The target is the bacterial polyhydroxyalkanoic acid system protein.

Target sequence: MPSVNVVVDHSLNRDDAKERIKKLFDKLKEDFQDKISDVNEIWNENHSDFSFKIMGLLMKGRLSVSSSDVRLDGQIPFTALPFKKLIENTIRKEAINLLSE

Starting nanobody, numbered sequentially along its chain: EVQLVESGGGLVQAGGSLRLSCVASGIDIKDDLMAWYRQPPGNERDWVATIYREHTLYADSVKGRFTVSRDNAKNTLYLQMNSLEPEDTATYYCWDLKVRIWGQGTLVTVSS

The two are predicted to dock like this:
Amino acid sequence: MPSVNVVVDHSLNRDDAKERIKKLFDKLKEDFQDKISDVNEIWNENHSDFSFKIMGLLMKGRLSVSSSDVRLDGQIPFTALPFKKLIENTIRKEAINLLSE
Amino acid sequence: EVQLVESGGGLVQAGGSLRLSCVASGIDIKDDLMAWYRQPPGNERDWVATIYREHTLYADSVKGRFTVSRDNAKNTLYLQMNSLEPEDTATYYCWDLKVRIWGQGTLVTVSS
Repeated sequence: MPSVNVVVDHSLNRDDAKERIKKLFDKLKEDFQDKISDVNEIWNENHSDFSFKIMGLLMKGRLSVSSSDVRLDGQIPFTALPFKKLIENTIRKEAINLLSE
Repeated sequence: EVQLVESGGGLVQAGGSLRLSCVASGIDIKDDLMAWYRQPPGNERDWVATIYREHTLYADSVKGRFTVSRDNAKNTLYLQMNSLEPEDTATYYCWDLKVRIWGQGTLVTVSS
């Protein structure tokens, strides 16, 4: 499956960064409401395995929080490949917003 | 102010066709990711089709019957619906990712 990869640097401590980035999926659900479905996320210490559908695009992957960055490594179906850069840029923008002081 | 306004709905017999329009104002929709959704009476809103630039995606239930398109000169998104079935009866909404807003919807009723 094609990949989407996003890395965003931060200057927070890990626990603060984790608390902010946990709001990513709440923010997505709030902003997109019934356009996002089948949301599953499982946190284990400093990473989350997730899956969801948005506007016909299935995404799944892992969101990882370190002391210096947040990393999202996701997988999309081959048919969504033309949307790869749009997906990455959207995620990057939302992550930057959440992690900004 | 940014608005999306759907139109073109109405009553049509099974096997018929309709073209829905979604006119945008306050933004340029060129190359935006946009989608059509529909809400059957008494049910939740379902995804129908997505367009991004020239790339399109369709729900399995409409594939081969519906076509999404965009006219940049008119700042308008279209949904051509052919071979309509009673199960296509719903209020149809358009949506734009850049501004994350809905239109007011347009009702399509397909009678047998």

Every structure and outcome here comes from computational prediction rather than measurement.

## Mutant 1

Binder Lys30 and Lys98 make no lasting target contact. Is the binder improved by K30S and K98R?

It appears not; predicted binding is about the same, and the parent sequence stays. Neither new residue engages the target, which probably explains why.

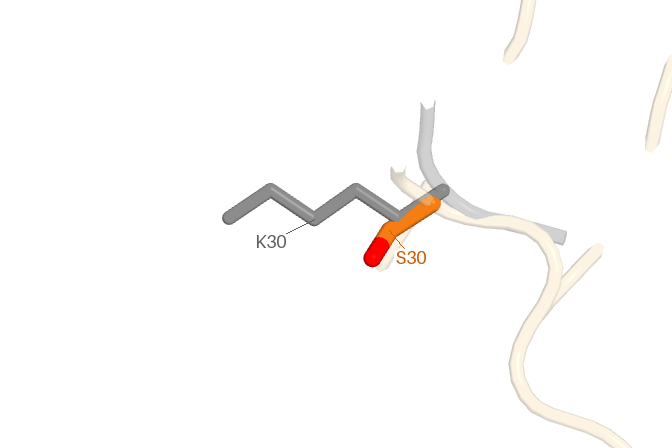
K30S is shown with the old side chain gray and the new one orange; target residues, blue elsewhere, are too distant to draw. In every panel, a dashed line is a polar contact in that particular model; the text follows the consensus of the predictions, so the two can differ.

## Mutant 2

Binder Thr50 hydrogen-bonds to the target's Met55 backbone, Tyr52 touches target Phe83 and Leu86, and Leu57 meets the target's own Leu57 and Phe83. Binder Arg100 forms salt bridges with target Asp31 and Glu94 and rests on Phe32. Are T50A, Y52V, L57M and R100Y tolerated without loss of affinity?

No, predicted affinity is lost. No reliable binding arrangement emerges, though removing a hydrogen-bonding hydroxyl and a paired charge may contribute.

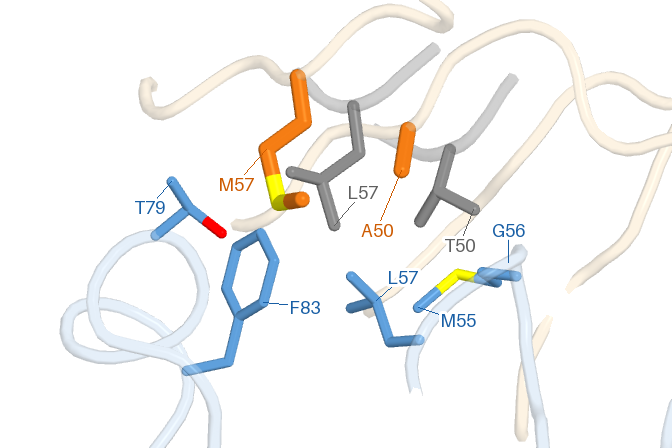
L57M and T50A appear with target Met55, Gly56, Leu57, Thr79 and Phe83.

## Mutant 3

Binder Leu57 touches target Leu57 and Phe83, while binder Trp95 lies against target Phe32, Lys35 and Met55. Does the nanobody bind better with L57H and W95K?

No, it is predicted to bind worse, and its placement is uncertain. Both swaps bring polar groups to largely hydrophobic surfaces, a plausible mismatch.

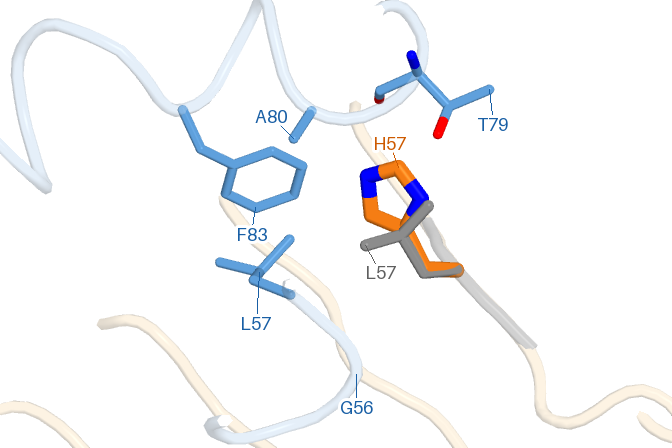
L57H is overlaid on the parent pose near target Leu57, Thr79 and Phe83.

## Mutant 4

Between them, binder Tyr52 and Leu57 cover target Leu57, Phe83 and Leu86, while binder Trp95 and Leu97 cover target Phe32, Lys35, Met55 and Leu86. How is the thermodynamic favourability of binding affected by Y52F, L57Y, W95L and L97P?

It is predicted to go down, with no dependable pose. Proline may distort CDR3, but no single swap can be blamed.

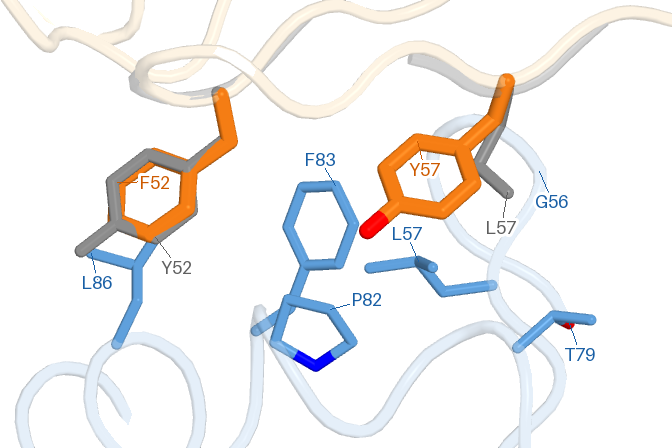
L57Y and Y52F are overlaid on the parent pose near target Leu57, Phe83 and Leu86.

## Mutant 5

Binder Thr50 and Trp95 meet target Met55, binder Tyr52 touches target Phe83 and Leu86, and binder Arg100 pairs with target Asp31 and Glu94. Is the binder improved by T50Y, Y52V, W95M and R100K?

It appears not; predicted binding worsens. The new contacts are unresolved, but tyrosine may be too large for threonine's place against the target backbone.

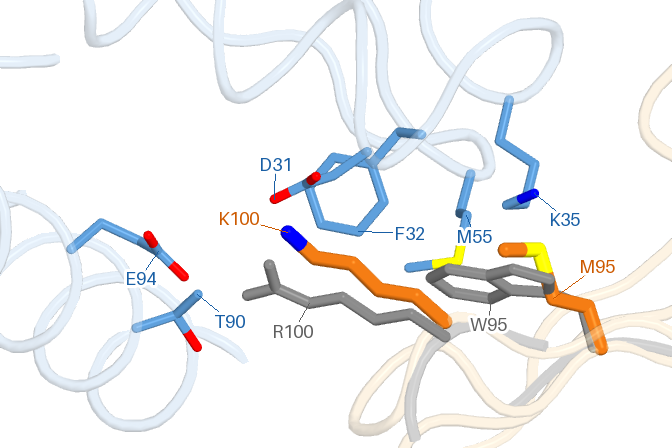
R100K and W95M are overlaid on the parent pose near target Asp31, Phe32, Lys35, Met55 and Glu94.

## Mutant 6

Binder Tyr52 rests against target Phe83 and Leu86. Is Y52E tolerated without loss of affinity?

No, computed affinity falls, and the pose becomes unreliable. This hydrophobic stretch of helix probably cannot compensate glutamate for shedding its surrounding water.

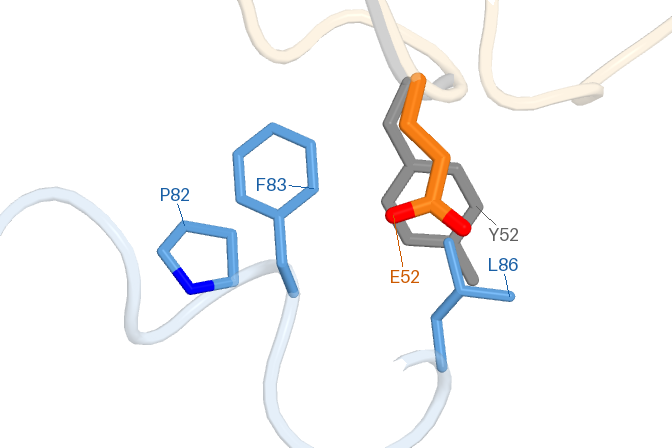
Y52E is overlaid on the parent pose near target Pro82, Phe83 and Leu86.

## Mutant 7

Binder Leu33, in CDR1, sits among target Met55, Phe83 and Leu86. Does the nanobody bind better with L33Y?

No, modelled binding is worse, with no convincing placement. Tyrosine's rigid ring or polar hydroxyl may fit these nonpolar surroundings poorly.

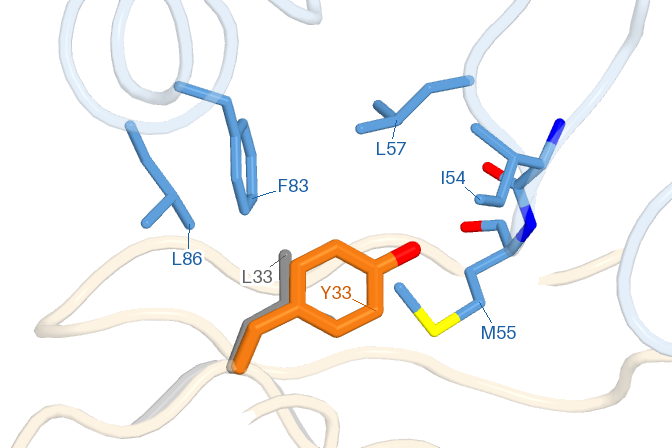
L33Y is overlaid on the parent pose near target Ile54, Met55, Phe83 and Leu86.

## Mutant 8

In CDR2, binder Tyr52 and Leu57 both touch target Phe83. How do Y52F and L57W affect the thermodynamic favourability of binding?

It goes down in the prediction, and the contacts are uncertain. Tryptophan may crowd the interface, although the lost tyrosine hydroxyl could also matter.

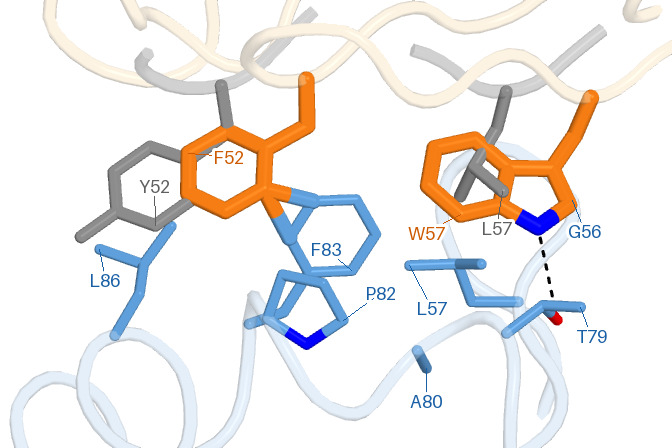
L57W and Y52F appear with target Leu57, Thr79, Pro82, Phe83 and Leu86.

## Mutant 9

Binder Leu97, in CDR3, touches target Phe32 and Leu86. Is the binder improved by L97F?

It appears so: predicted binding strengthens, and this becomes the parent sequence. Phe97 meets target Phe32 and Thr90, while binder Trp47 gains a hydrogen bond to the target's Met55 backbone. The aromatic ring probably fills the space beside Phe32 better than leucine does.

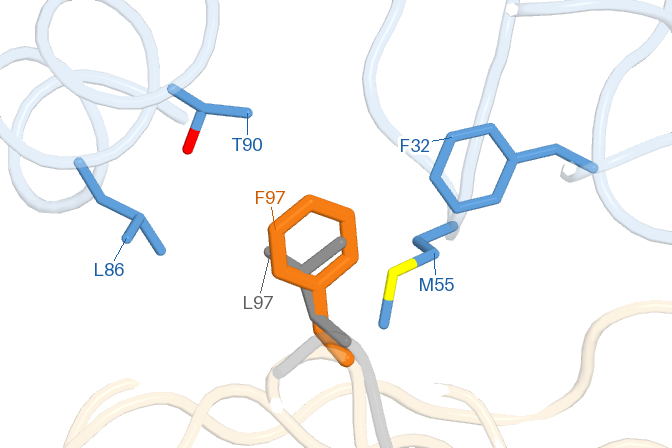
L97F appears with target Phe32, Met55, Leu86 and Thr90.

## Mutant 10

Binder Leu33 contacts target Met55, Phe83 and Leu86. Is L33W tolerated without loss of affinity?

No, predicted affinity drops. Trp33 keeps those neighbours and adds target Leu57, but binder Arg100 loses its salt bridge to target Asp31. In this parent sequence, accommodating the larger ring may shift the binder unfavourably.

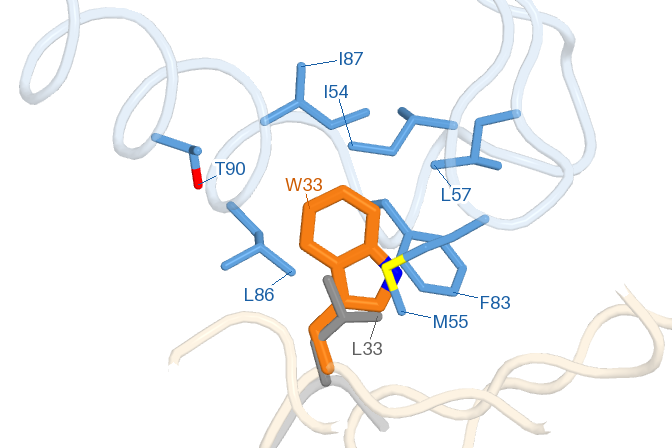
L33W appears with target Met55, Leu57, Phe83 and Leu86.

## Mutant 11

Binder Ala35 grazes target Met55, and binder Leu57 touches target Leu57, Thr79 and Phe83. Binder Phe97 and Arg100 both meet target Phe32, with Arg100 also bridging to Asp31 and Glu94. Does the nanobody bind better with A35M, L57Y, F97H and R100E?

No, predicted binding is far worse, without a trustworthy pose. Glutamate may repel the target's acidic residues, and added bulk at binder positions 35 and 57 may clash.

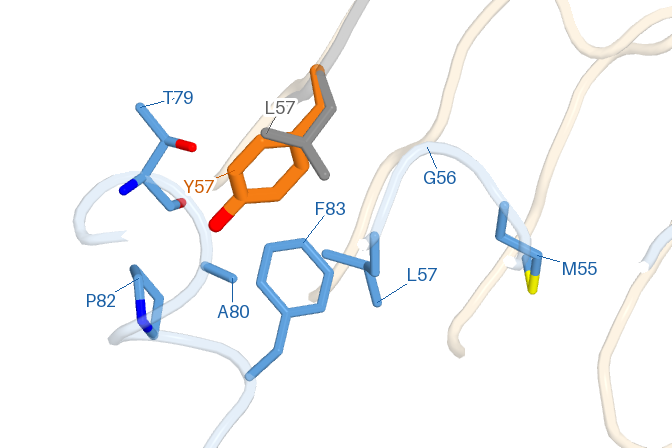
L57Y is overlaid on the parent pose near target Met55, Leu57, Thr79 and Phe83.

## Mutant 12

Binder Ala35 lies just within reach of target Met55, binder Tyr52 and Leu57 share target Phe83, and binder Arg100 pairs with target Asp31 and Glu94. How is the favourability of binding affected by A35Q, Y52F, L57Y and R100I?

It is predicted to fall steeply. The complex is poorly defined, so crowding and lost salt bridges remain only possible causes.

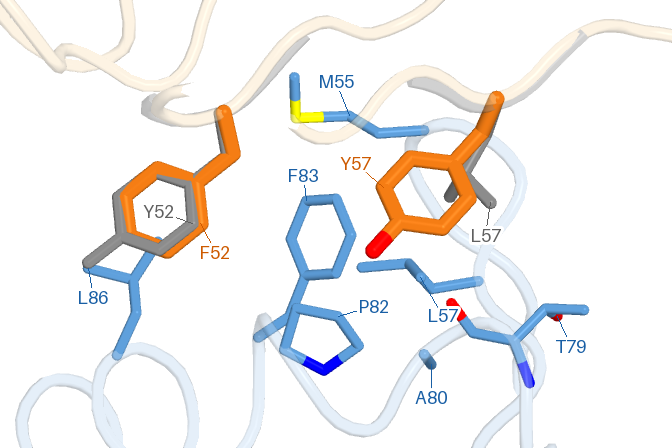
L57Y and Y52F are overlaid on the parent pose near target Leu57, Thr79, Phe83 and Leu86.

## Mutant 13

Binder Tyr52 touches target Phe83 and Leu86, and binder Trp95 touches target Phe32, Lys35 and Met55. Is the binder improved by Y52W and W95D?

It appears so; predicted binding improves, and both swaps join the parent sequence. Trp52 keeps tyrosine's partners, while Asp95 forms a salt bridge with target Lys35. The backbone of binder Val99 also hydrogen-bonds to that lysine, and binder Trp102 reaches target Asp34. The broader ring, the charge pairing or both may be responsible.

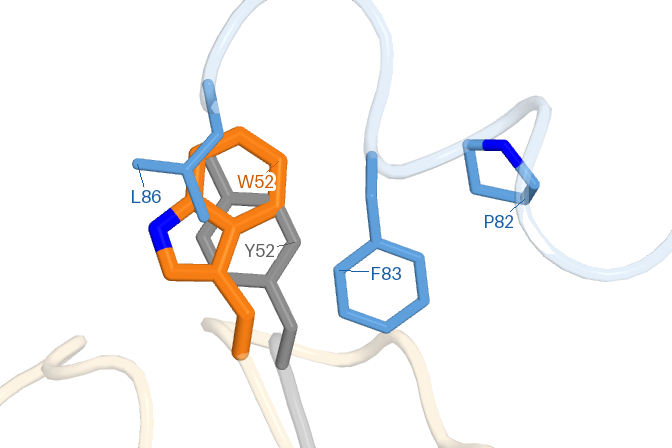
Y52W appears with target Pro82, Phe83 and Leu86.

## Mutant 14

Binder Leu33 contacts target Met55, Phe83 and Leu86, while binder Leu57 now rests on target Thr79 and Phe83. Are L33W and L57A tolerated without loss of affinity?

Yes, and predicted affinity even improves, so both are carried forward. Trp33 adds target Ile54 and Ile87 to leucine's partners, Ala57 only brushes the surface, and binder Trp47 reaches target Leu57. Some contacts disappear, including binder Tyr37's hydrogen bond to target Met55. Since L33W alone hurt earlier, the smaller Ala57 or the intervening swaps at 52 and 95 may let the ring settle.

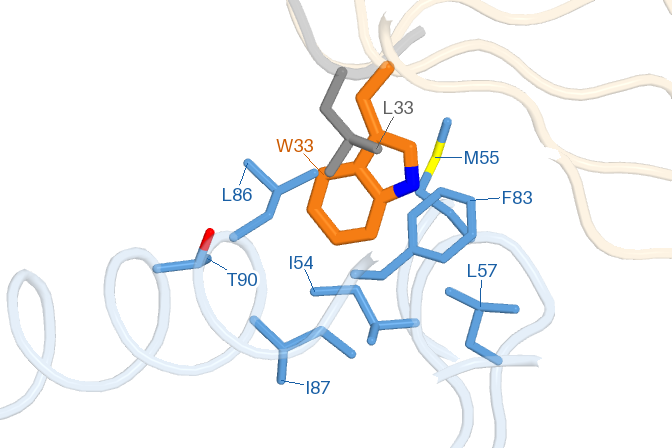
L33W appears with target Ile54, Met55, Phe83, Leu86 and Ile87.

## Mutant 15

Binder Asp32 and Lys98 have no stable target partners, His55 touches target Pro82 and Phe83, and Asp95 pairs with target Lys35. Does the nanobody bind better with D32G, H55Y, D95T and K98A?

Yes, it is predicted to bind better, and all four enter the parent sequence. Tyr55 keeps histidine's partners, and Gly32 stays unengaged. Target Lys35 hydrogen-bonds to binder Thr95 and the Phe97 backbone, and skims binder Ala98. Binder Ala35 regains target Met55, while binder Trp102 loses a hydrogen bond to target Asp34. A larger ring or a closer fit around the lysine may help, but the credit cannot be divided.

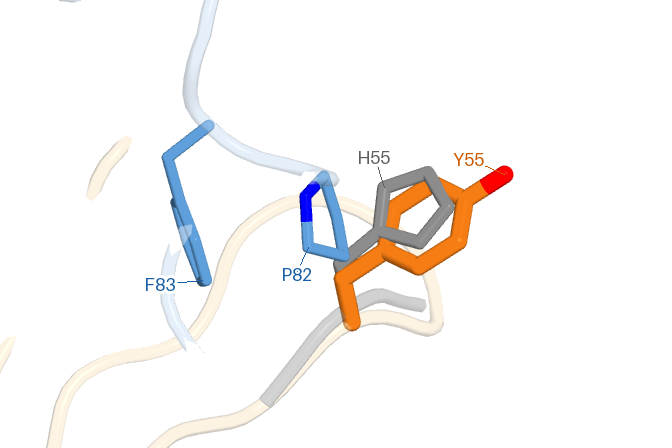
H55Y appears with target Pro82 and Phe83.

## Mutant 16

Binder Ala35 sits against target Met55. How does A35I affect the thermodynamic favourability of binding?

It is computed to drop sharply, leaving no reliable pose. Although isoleucine suits methionine chemically, there is probably room for little more than a methyl group.

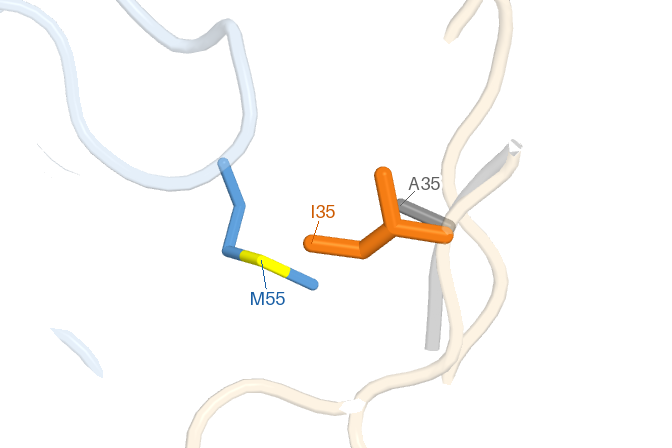
A35I is overlaid on the parent pose near target Met55.

## Mutant 17

Binder Ala35 touches target Met55, and binder Arg100 now hydrogen-bonds to the target's Asp31 backbone. Is the binder improved by A35I and R100N?

It appears not; predicted binding worsens greatly. Ile35 still meets Met55, but Asn100 only grazes target Gln33 and Lys35. Binder Trp33 loses target Ile87 and binder Thr50 loses its bond to Met55, though binder Tyr37 gains one to the target's Asp34 backbone. Isoleucine may wedge the surfaces apart.

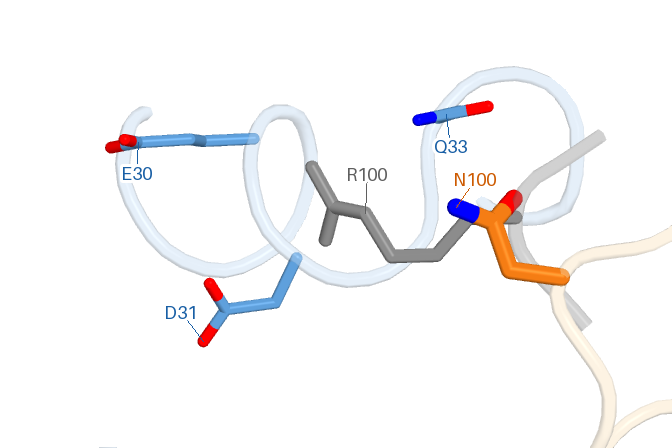
R100N appears with target Glu30, Asp31 and Gln33.

## Mutant 18

Binder Ile51 and Thr56 lightly touch target Phe83, the binder's Asp96 backbone bonds to target Lys35, and Arg100 bonds to target Asp31. Are I51F, T56D, D96E and R100P tolerated without loss of affinity?

No, much predicted affinity is lost, and the placement is doubtful. Proline removes arginine's hydrogen-bonding side chain and may bend CDR3, but the other swaps could contribute.

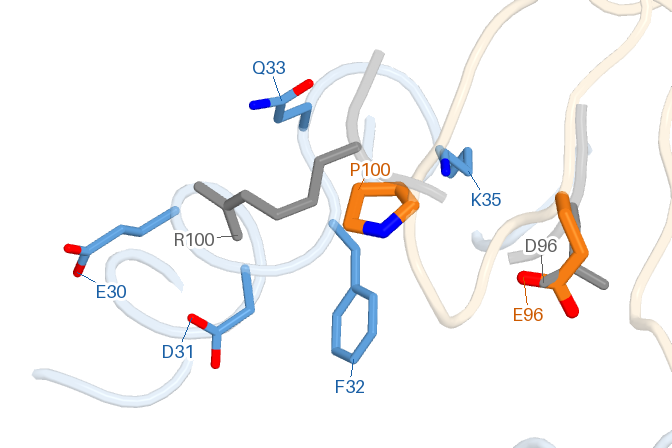
R100P and D96E are overlaid on the parent pose near target Asp31, Phe32 and Lys35.

## What the target wants

The best design is mutant 15, predicted to bind far better than the start. It carries D32G, L33W, Y52W, H55Y, L57A, W95T, L97F and K98A.

Final sequence: EVQLVESGGGLVQAGGSLRLSCVASGIDIKDGWMAWYRQPPGNERDWVATIWREYTAYADSVKGRFTVSRDNAKNTLYLQMNSLEPEDTATYYCTDFAVRIWGQGTLVTVSS

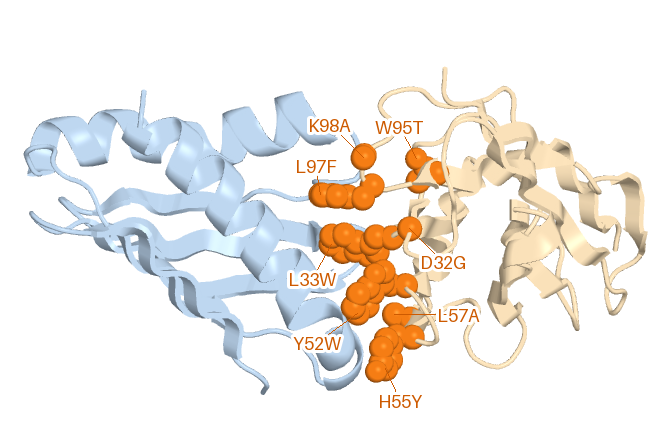
The final complex is shown with the target pale blue, the binder pale orange and side chains that differ from the start as orange spheres.

The predictions favor aromatic side chains over the target's hydrophobic surface: binder Trp33 among target Ile54, Met55, Phe83, Leu86 and Ile87, binder Trp52 and Tyr55 around target Phe83, and binder Phe97 beside target Phe32. Only Phe97 shows a benefit in isolation, and Trp33 depends on accompanying swaps.

They also favor polar anchors. Binder Trp47 and Thr50 bond to the target's Met55 backbone, binder Thr95 and the CDR3 backbone hold target Lys35, and binder Arg45 and Arg100 engage target Asp34 and Asp31, respectively.

Alanine is favored at binder position 35 and accommodated at 57. The predictions argue against bulk at 35, glutamate at 52 and tyrosine at 33. Rings at 57 and replacements for Thr50 or Arg100 also look unfavourable, though they are seen only alongside other swaps.